# Tuning a minibinder for a Priestia DUF2283 protein

The target is a DUF2283 domain-containing protein from Priestia.

Target sequence: MISSFKHITYDTESKMAYIYLVDPLQHRVASTEELEQNEDIVLDLGENSPIVGIELEGKAAAKIADLPTYPKYKKVTSKDGSVNFLLQLSNQEIKREVQYPGIDAVTFLFADQECEEFVGISILESTWYCETHFLGGNS

Starting binder sequence: DEEKRFLHEVRAIVRQLANEGLSEEDVYDFYKYDEDGNVLFRFRATVEDGEAVVYDENGDVVFRLRL

Predicted starting complex, target first:
């Protein structure tokens, strides 16, 4: 059943978290890259698709691990009609937003200018990133 | 560094294999070679007690993934 698949995972033994942005059975990883601003955030890049998953280590992974409940995305509709799916991992104020060069659909959110305090991600709705994946209720 | 980057790729491949289905008999070796064909890095993934476990060439665990 698709609903038994958790899109956000944390492994207590390796202390790593993973965030699936797309169905891993439909998209293959072609390469991996560290986010320039924070090496605890590793991007799994698709061959013909954008970021398919995000691997978190260290302090970034702890943001998932320390949550009292399973994190959920919020749908955010901007004035221009665009839709983002927001994963907020902290109540801290967002001070900086960064993107991997050439991929503007996924924004990494930090509570500091130095990008040391990861606090969430914002994902622009598109043909790649659809509401049913992020808000399906059965994920 | 090159080893860290290679390990990122190994972890991505192991995660993909796990999502496709791993059996307890599966063993995977991952090699990175230099320009002369010498082995720079080696990792081995096995399935142990419902987990995919990745070892470096010293036999130390460097990654685990619950299946």
């Amino acid at each position: 059943m698709i609903s038994s698949f958790k899109h956000i995972t944390y492994d207590t033994e390796s202390k790593m978290a993973y965030i699936y942005l797309v169905d891993p059975l439909q998209h293959r990883v072609a390469s991996t890259e560290e986010l320039e601003q924070n090496e605890d955030i590793v991007l799994d890049l698709g061959e013909n698709s954008p970021i398919v998953g995000i691997e978190l280590e260290g302090k970034a992974a702890a943001k998932i691990a320390d949550l009292p409940t399973y994190p959920k995305y919020k749908k955010v509709t901007s004035k221009d009609g665009s839709v983002n799916f927001l994963l907020q991992l902290s109540n801290q104020e967002i001070k900086r937003e960064v993107q991997y060069p050439g991929i503007d659909a996924v924004t990494f959110l930090f509570a500091d200018q130095e990008c040391e305090e990861f606090v969430g991600i914002s994902i622009l709705e598109s043909t790649w990133y659809c509401e049913t994946h992020f808000l399906g209720g059965n994920s | 560094d090159e080893e860290k980057r290679f390990l990122h790729e190994v972890r991505a491949i192991v995660r993909q294999l796990a999502n496709e289905g791993l059996s307890e008999e599966d063993v995977y070796d991952f090699y990175k070679y230099d320009e002369d064909g010498n082995v720079l890095f080696r990792f081995r993934a096995t399935v142990e007690d419902g987990e995919a476990v990745v070892y470096d060439e010293n036999g130390d665990v460097v990654f685990r993934l619950r299946l």

Every structure and outcome here is a computed prediction, and none comes from measurement.

## 1. Glu9 to Gln

Changing Glu9 to Gln in the binder's first helix gives a mutant that scores above the starting design. It becomes the incumbent, the best design so far and the base for further mutations. Glu9 rests against the target's Thr32, whereas Gln9 only grazes it, so the contacts do not explain the gain.

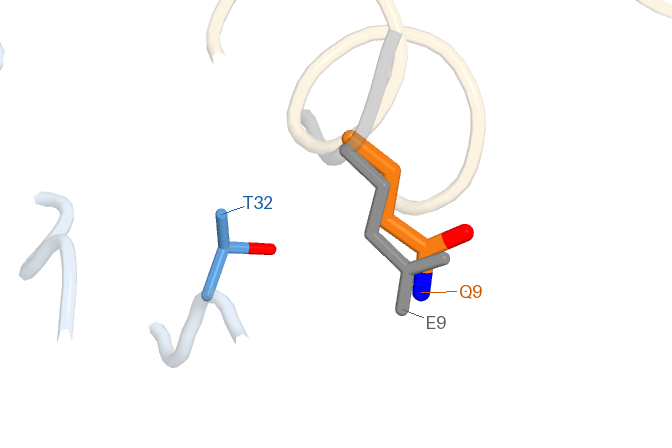
Glu9 to Gln beside target Thr32, with the old side chain in gray, the new one in orange and target residues in blue. Here and below, any dashes link polar atoms that lie close in one sampled model; some don't hold up in repeat predictions, and the text doesn't count them.

## 2. Arg11 to Val

Arg11 to Val, in the same helix, scores far below the incumbent and is dropped. Arg11 lies against the target's Met16 and Glu55 and forms salt bridges with Glu55 and Glu57. With valine, no reliable complex is predicted. A short, uncharged side chain cannot replace those bridges, and valine's branching close to the backbone may also strain the helix.

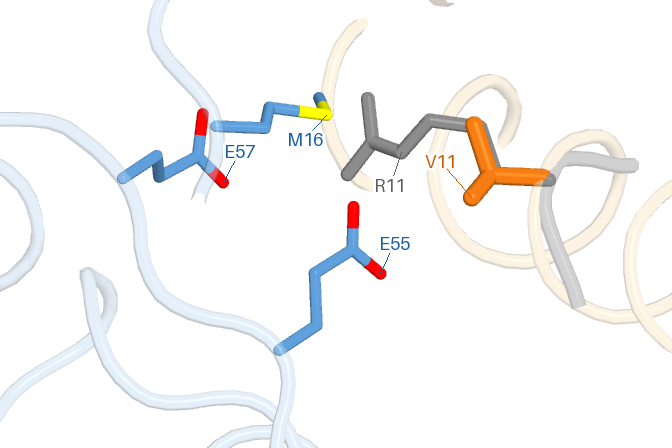
Arg11 to Val, with target Met16, Glu55 and Glu57.

## 3. Glu20 to Arg

Reversing a charge farther along the helix, Glu20 to Arg, scores about level with the incumbent, so Glu20 stays. Its salt bridge to the target's Arg28 gives way to light contact with Pro24 and Leu25, while the binder's Gln16 settles against target Val29. Either the bridge matters little or the new packing offsets its loss.

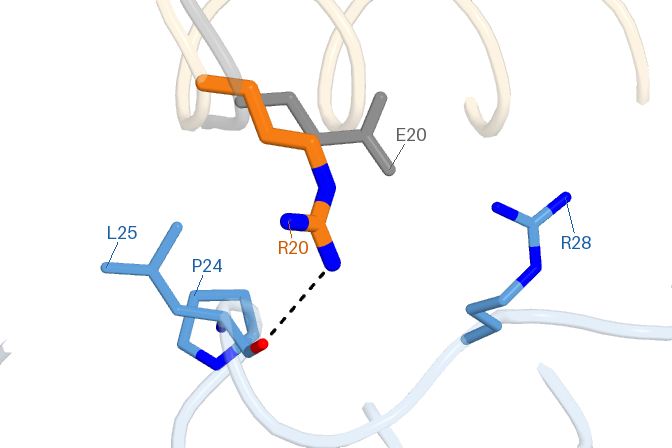
Glu20 to Arg near target Pro24, Leu25 and Arg28.

## 4. Ala12 to Pro

The Ala12 to Pro mutant scores far below the incumbent and is discarded. Ala12 only brushes the target's Val29, Thr32 and Asp44, yet the mutant cannot be placed with confidence. The likely problem is the backbone: proline lacks the amide hydrogen needed for helical hydrogen bonding and could kink the first helix.

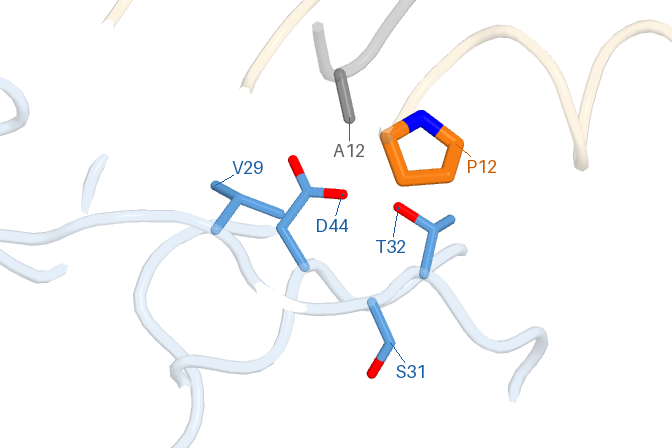
Ala12 to Pro, with target Val29, Ser31, Thr32 and Asp44.

## 5. Asn19 to Pro

Asn19 to Pro, later in the first helix, also scores far below the incumbent, which stands. Asn19 sits against Pro24 in a target loop, but the mutant has no dependable binding mode. Proline probably distorts this stretch of helix as well as removing a polar side chain.

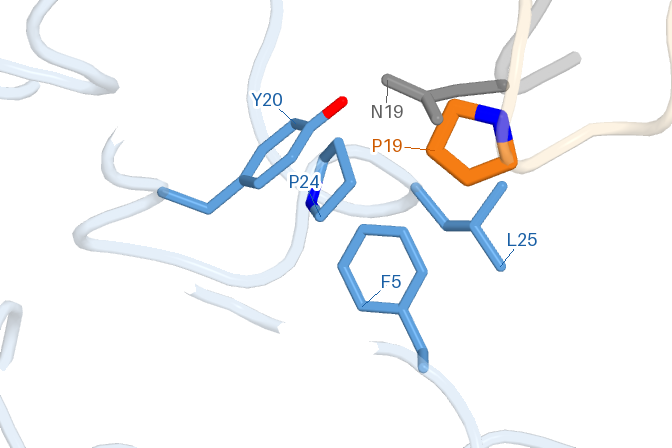
Asn19 to Pro among target Phe5, Tyr20, Pro24 and Leu25.

## 6. Arg11 to Ile, Arg15 to Pro and Arg64 to Lys

This mutant combines Arg11 to Ile and Arg15 to Pro in the first helix with Arg64 to Lys in the fourth strand. It scores far below the incumbent and is set aside.

In the incumbent, Arg11 bridges to the target's Glu55 and Glu57, Arg15 leans on Tyr18 and Tyr20 while pairing with Glu55, and Arg64 pairs with Glu13. The mutant yields no trustworthy complex. Lost positive charge and a helical proline are both plausible causes, but their effects cannot be separated.

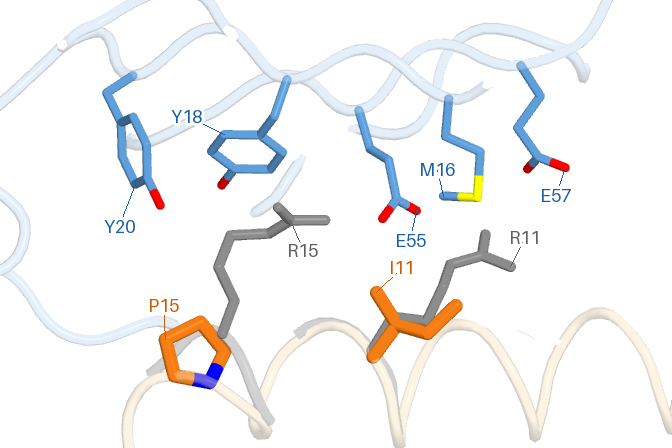
Arg15 to Pro and Arg11 to Ile, overlaid on the earlier design's pose, with target Met16, Tyr18, Tyr20, Glu55 and Glu57.

## 7. Lys4 to Arg, Ala12 to Gln and Gln16 to Leu

Together, the first-helix mutations Lys4 to Arg, Ala12 to Gln and Gln16 to Leu score far below the incumbent, and none is kept. Lys4 and Ala12 make only glancing contacts beforehand, while Gln16 meets the target's Arg28 and hydrogen bonds to the backbone of Val29. The mutant's placement is uncertain. Leucine's side chain cannot make that bond, and glutamine may crowd position 12, though neither is tested alone.

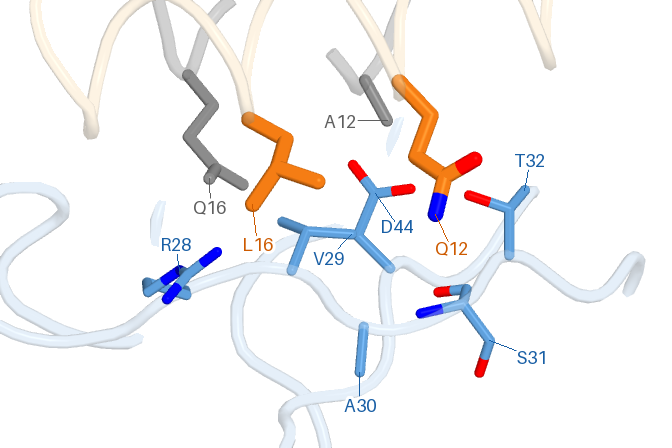
Ala12 to Gln and Gln16 to Leu, with target Arg28 through Thr32 and Asp44.

## 8. Phe63 to Arg

Phe63 to Arg, in the fourth strand, roughly ties with the incumbent and is not adopted. Arginine keeps phenylalanine's contact with the target's Met16 and adds packing and a salt bridge with Glu55.

Other binder residues change partners. Lys4 pairs with target Glu57, Arg11 gives up Met16 and Glu57 for a bridge to Asp44, and Arg15 trades its Glu55 bridge for a hydrogen bond to Tyr20. The extra charge seems to redistribute interactions with no net benefit.

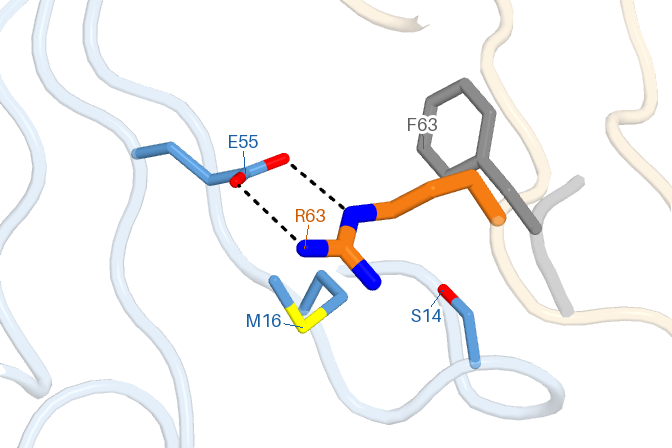
Phe63 to Arg beside target Ser14, Met16 and Glu55.

## 9. Gln16 to Asn

Shortening Gln16 to Asn in the first helix scores above the incumbent, and this mutant takes over, carrying Gln9 with it. Asn16 preserves the contact with the target's Arg28 and the hydrogen bond to Val29's backbone, and now also nestles against Val29.

Elsewhere, the binder's Lys4 gains salt bridges to target Asp40 and Glu57 and a hydrogen bond to the backbone of Glu39. Binder Arg15 loses its Glu55 bridge, and Arg64 its packing against target Glu13. The shorter amide may let the helix seat more snugly.

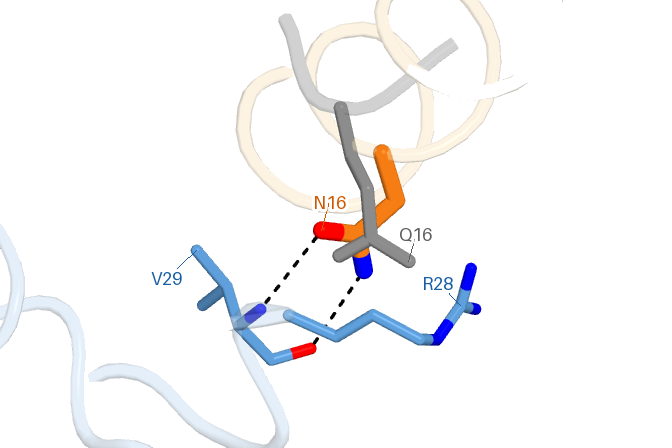
Gln16 to Asn, with target Arg28 and Val29.

## 10. Arg15 to Tyr, Asn19 to Asp and Glu20 to Gln

With Arg15 to Tyr, Asn19 to Asp and Glu20 to Gln in its first helix, this mutant scores far below the incumbent and goes no further. Beforehand, Arg15 lies against the target's Tyr18 and Tyr20, hydrogen bonding to the latter. Asn19 contacts target Pro24 and Leu25 and bonds to Pro24's backbone, while Glu20 pairs with Arg28.

No convincing arrangement emerges afterward. Tyrosine may fit poorly, and charged aspartate cannot donate a hydrogen bond as asparagine does, but no single mutation can be blamed.

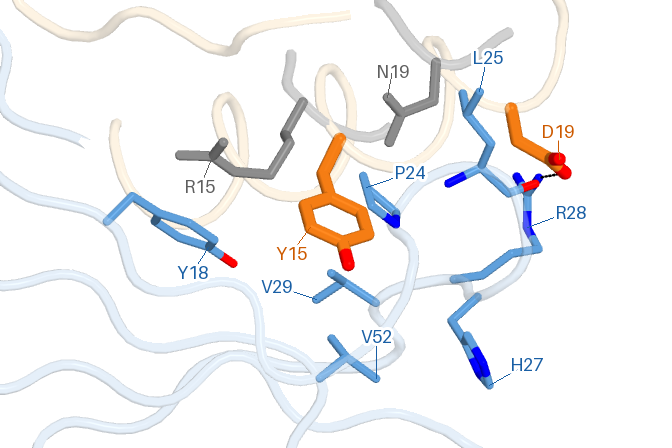
Arg15 to Tyr and Asn19 to Asp, with target residues including Tyr18, Pro24, Leu25 and Arg28.

## 11. Glu20 to Asp

Glu20 to Asp scores about the same as the incumbent, which keeps its glutamate. Both acids reach from the helix to form a salt bridge with the target's Arg28, whose long, flexible side chain can presumably accommodate a shorter partner.

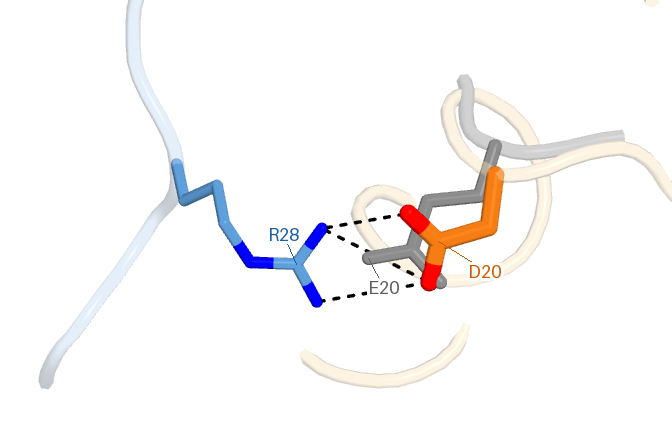
Glu20 to Asp opposite target Arg28.

## 12. Arg15 to Lys

Swapping the helix's Arg15 to Lys comes out about even with the incumbent, so arginine remains. Lysine keeps the contact with target Tyr18, gives up Tyr20 and forms salt bridges with Asp44 and Glu55. The binder's Asn19 also loses its packing against target Pro24. A flexible, positive side chain appears to have more than one way to suit this patch of aromatic and acidic residues.

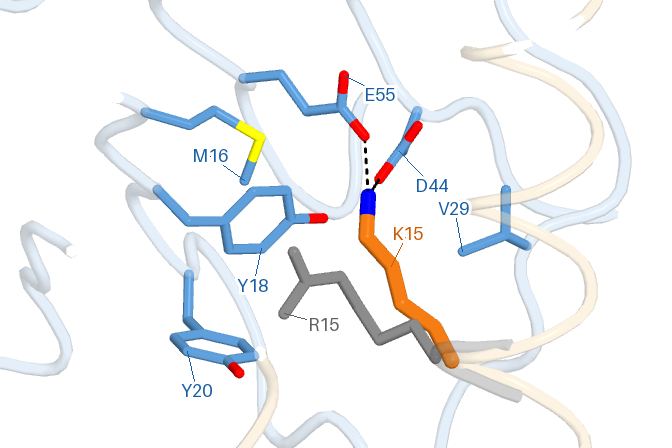
Arg15 to Lys, with target residues including Tyr18, Tyr20, Asp44 and Glu55.

## 13. Arg15 to Phe

At the same position, Arg15 to Phe scores far below the incumbent and is rejected. A ring might seem a natural partner for the target's Tyr18 and Tyr20, which arginine lies against, but the prediction finds no credible fit. Since lysine is tolerated, the site probably needs positive charge, flexibility or both.

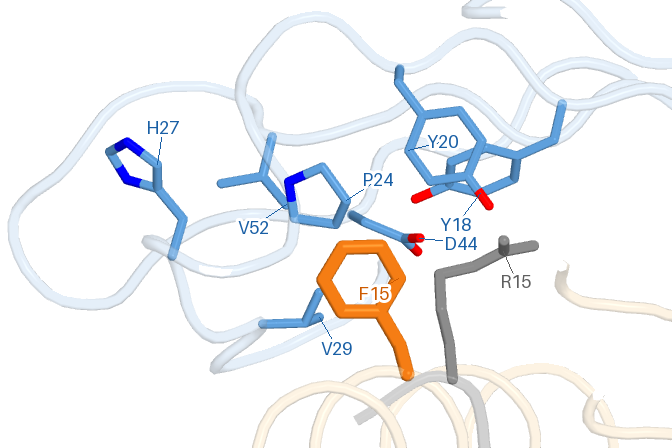
Arg15 to Phe, with target residues including Tyr18, Tyr20, Val29 and Asp44.

## 14. Asn19 to Arg, Glu20 to Gln and Leu65 to Ile

Asn19 to Arg and Glu20 to Gln in the first helix, joined by Leu65 to Ile in the fourth strand, score far below the incumbent and are abandoned. Originally Asn19 fits against the target's Pro24 and Leu25, Glu20 pairs with Arg28, and Leu65 skims Tyr20. The mutant has no well-defined position on the target. Because position 20 tolerates even a charge reversal, the bulky Arg19 is a reasonable but unproven suspect.

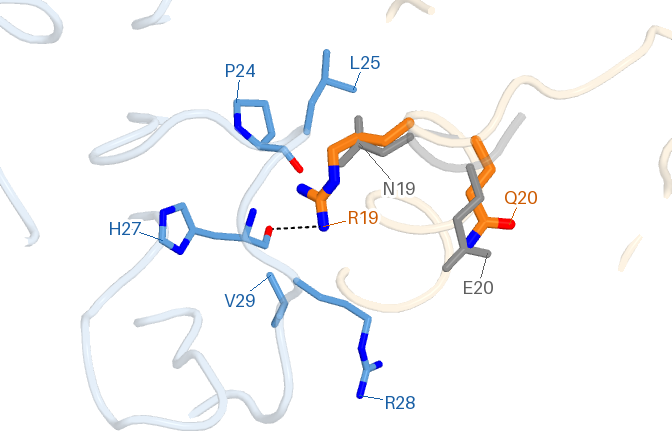
Asn19 to Arg and Glu20 to Gln near target Pro24, Leu25, His27, Arg28 and Val29.

## 15. Lys4 to Gln

Near the start of the first helix, Lys4 to Gln scores below the incumbent, so lysine is retained. Lys4 bridges to the target's Asp40 and Glu57 and hydrogen bonds to the backbone of Glu39, whereas glutamine merely grazes Glu57. Binder Arg15 regains its bridge to target Glu55 and Arg64 its packing against Glu13, while Phe63 slips off Met16. The decline most likely reflects the loss of a positive charge facing acidic loops.

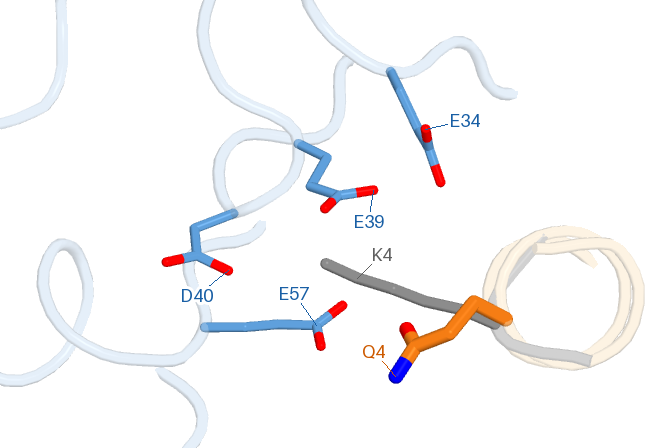
Lys4 to Gln, with target Glu34, Glu39, Asp40 and Glu57.

## 16. Gln9 to Glu

Gln9 to Glu restores the helix's original residue and scores on a par with the incumbent, leaving Gln9 in place. Either side chain makes only faint contact with the target's Thr32. Glutamine's earlier advantage is not apparent now that Asn16 is present, so it may depend on the surrounding sequence.

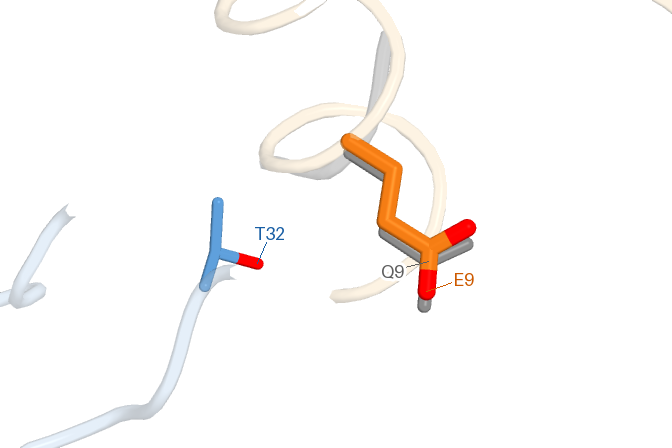
Gln9 to Glu beside target Thr32.

## 17. Arg11 to Glu, Ala12 to Gly and Asn19 to Arg

Combining Arg11 to Glu, Ala12 to Gly and Asn19 to Arg in the first helix scores far below the incumbent, which is unchanged. The original residues engage the target at Met16, Glu55 and Glu57 (Arg11), Val29 (Ala12), and Pro24 and Leu25 (Asn19). The new complex is too uncertain to interpret. Each mutation could contribute: glutamate faces like charges, glycine loosens helices, and arginine may be too large for its site.

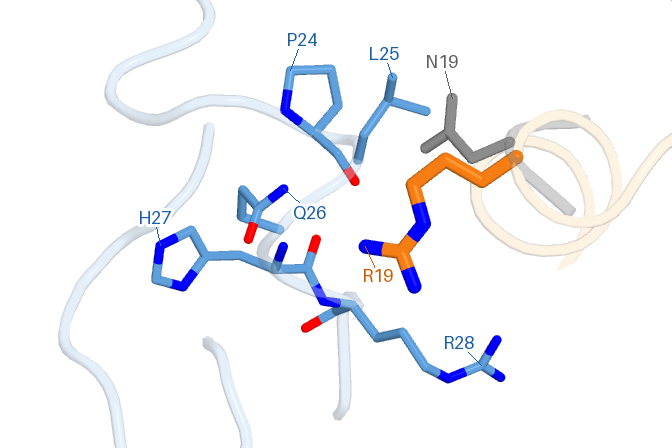
Asn19 to Arg, overlaid on the earlier design's pose, with target Pro24 through Arg28.

## 18. His8 to Met, Thr46 to Val and Glu51 to Tyr

This mutant carries His8 to Met in the first helix, Thr46 to Val in the second strand and Glu51 to Tyr in the third. It scores far above the incumbent and replaces it.

Met8 keeps histidine's contacts with the target's Thr32, Glu34 and Val42 and extends to Glu33. Position 46 has no persistent target contact before or after, and position 51 goes from none to a light touch on target Asp11.

New salt bridges join binder Lys4 to target Glu34, Arg5 to Glu33 and Arg15 to Glu55. Meanwhile Lys4 releases target Asp40, and Asn19 loses its Pro24 hydrogen bond and Leu25 packing. Flexible, nonpolar methionine may mold better to the target's strands, and valine and tyrosine may stabilize the binder's own sheet, but the gain belongs to the combination.

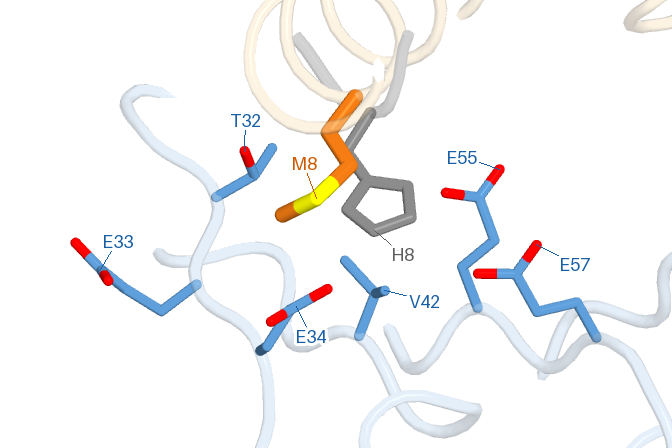
His8 to Met, with target residues including Thr32, Glu33, Glu34 and Val42.

## The best design

Mutant 18 is the overall best and scores far above the start, with a confidently predicted interface. It carries His8 to Met, Glu9 to Gln, Gln16 to Asn, Thr46 to Val and Glu51 to Tyr.

Final binder sequence: DEEKRFLMQVRAIVRNLANEGLSEEDVYDFYKYDEDGNVLFRFRAVVEDGYAVVYDENGDVVFRLRL

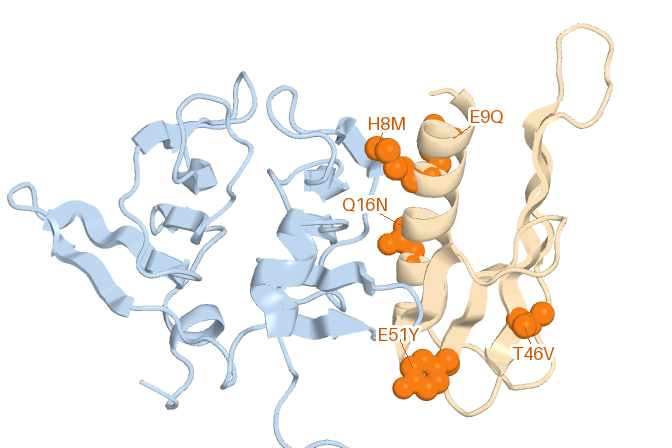
The whole final complex, with the target in pale blue, the binder in pale orange and side chains that differ from the start as orange spheres.

## What this target wants from a binder

The predictions favor an unbroken helix that presents positive charges to the target's acidic surface. Binder Lys4 reaches target Glu34 and Glu57, Arg5 meets Glu33, and Arg11 lies across Met16 and Glu55. Position 15 suits a long, positive side chain, arginine or lysine, beside target Tyr18. Outside the helix, binder Arg64 pairs with target Asp11 and Glu13, and Val61 rests on Glu13, though neither is tested alone.

Between the charges, the modelled interface favors a close fit. The binder's small Ala12 sits against target Val29, Asn16 bonds to that residue's backbone, and Asn19 meets Pro24. Methionine at position 8 covers target Thr32 to Glu34 and Val42, although its benefit is seen only alongside other mutations. Binder positions 20 and 63 tolerate the substitutions tried singly, and the preference at position 9 is inconsistent.

The predictions argue against proline in the helix, removing the positive charge at position 4 or 11, and an aromatic ring at position 15. Replacing Ala12 or Asn19 also looks risky, though that evidence comes entirely from prolines and combined mutations.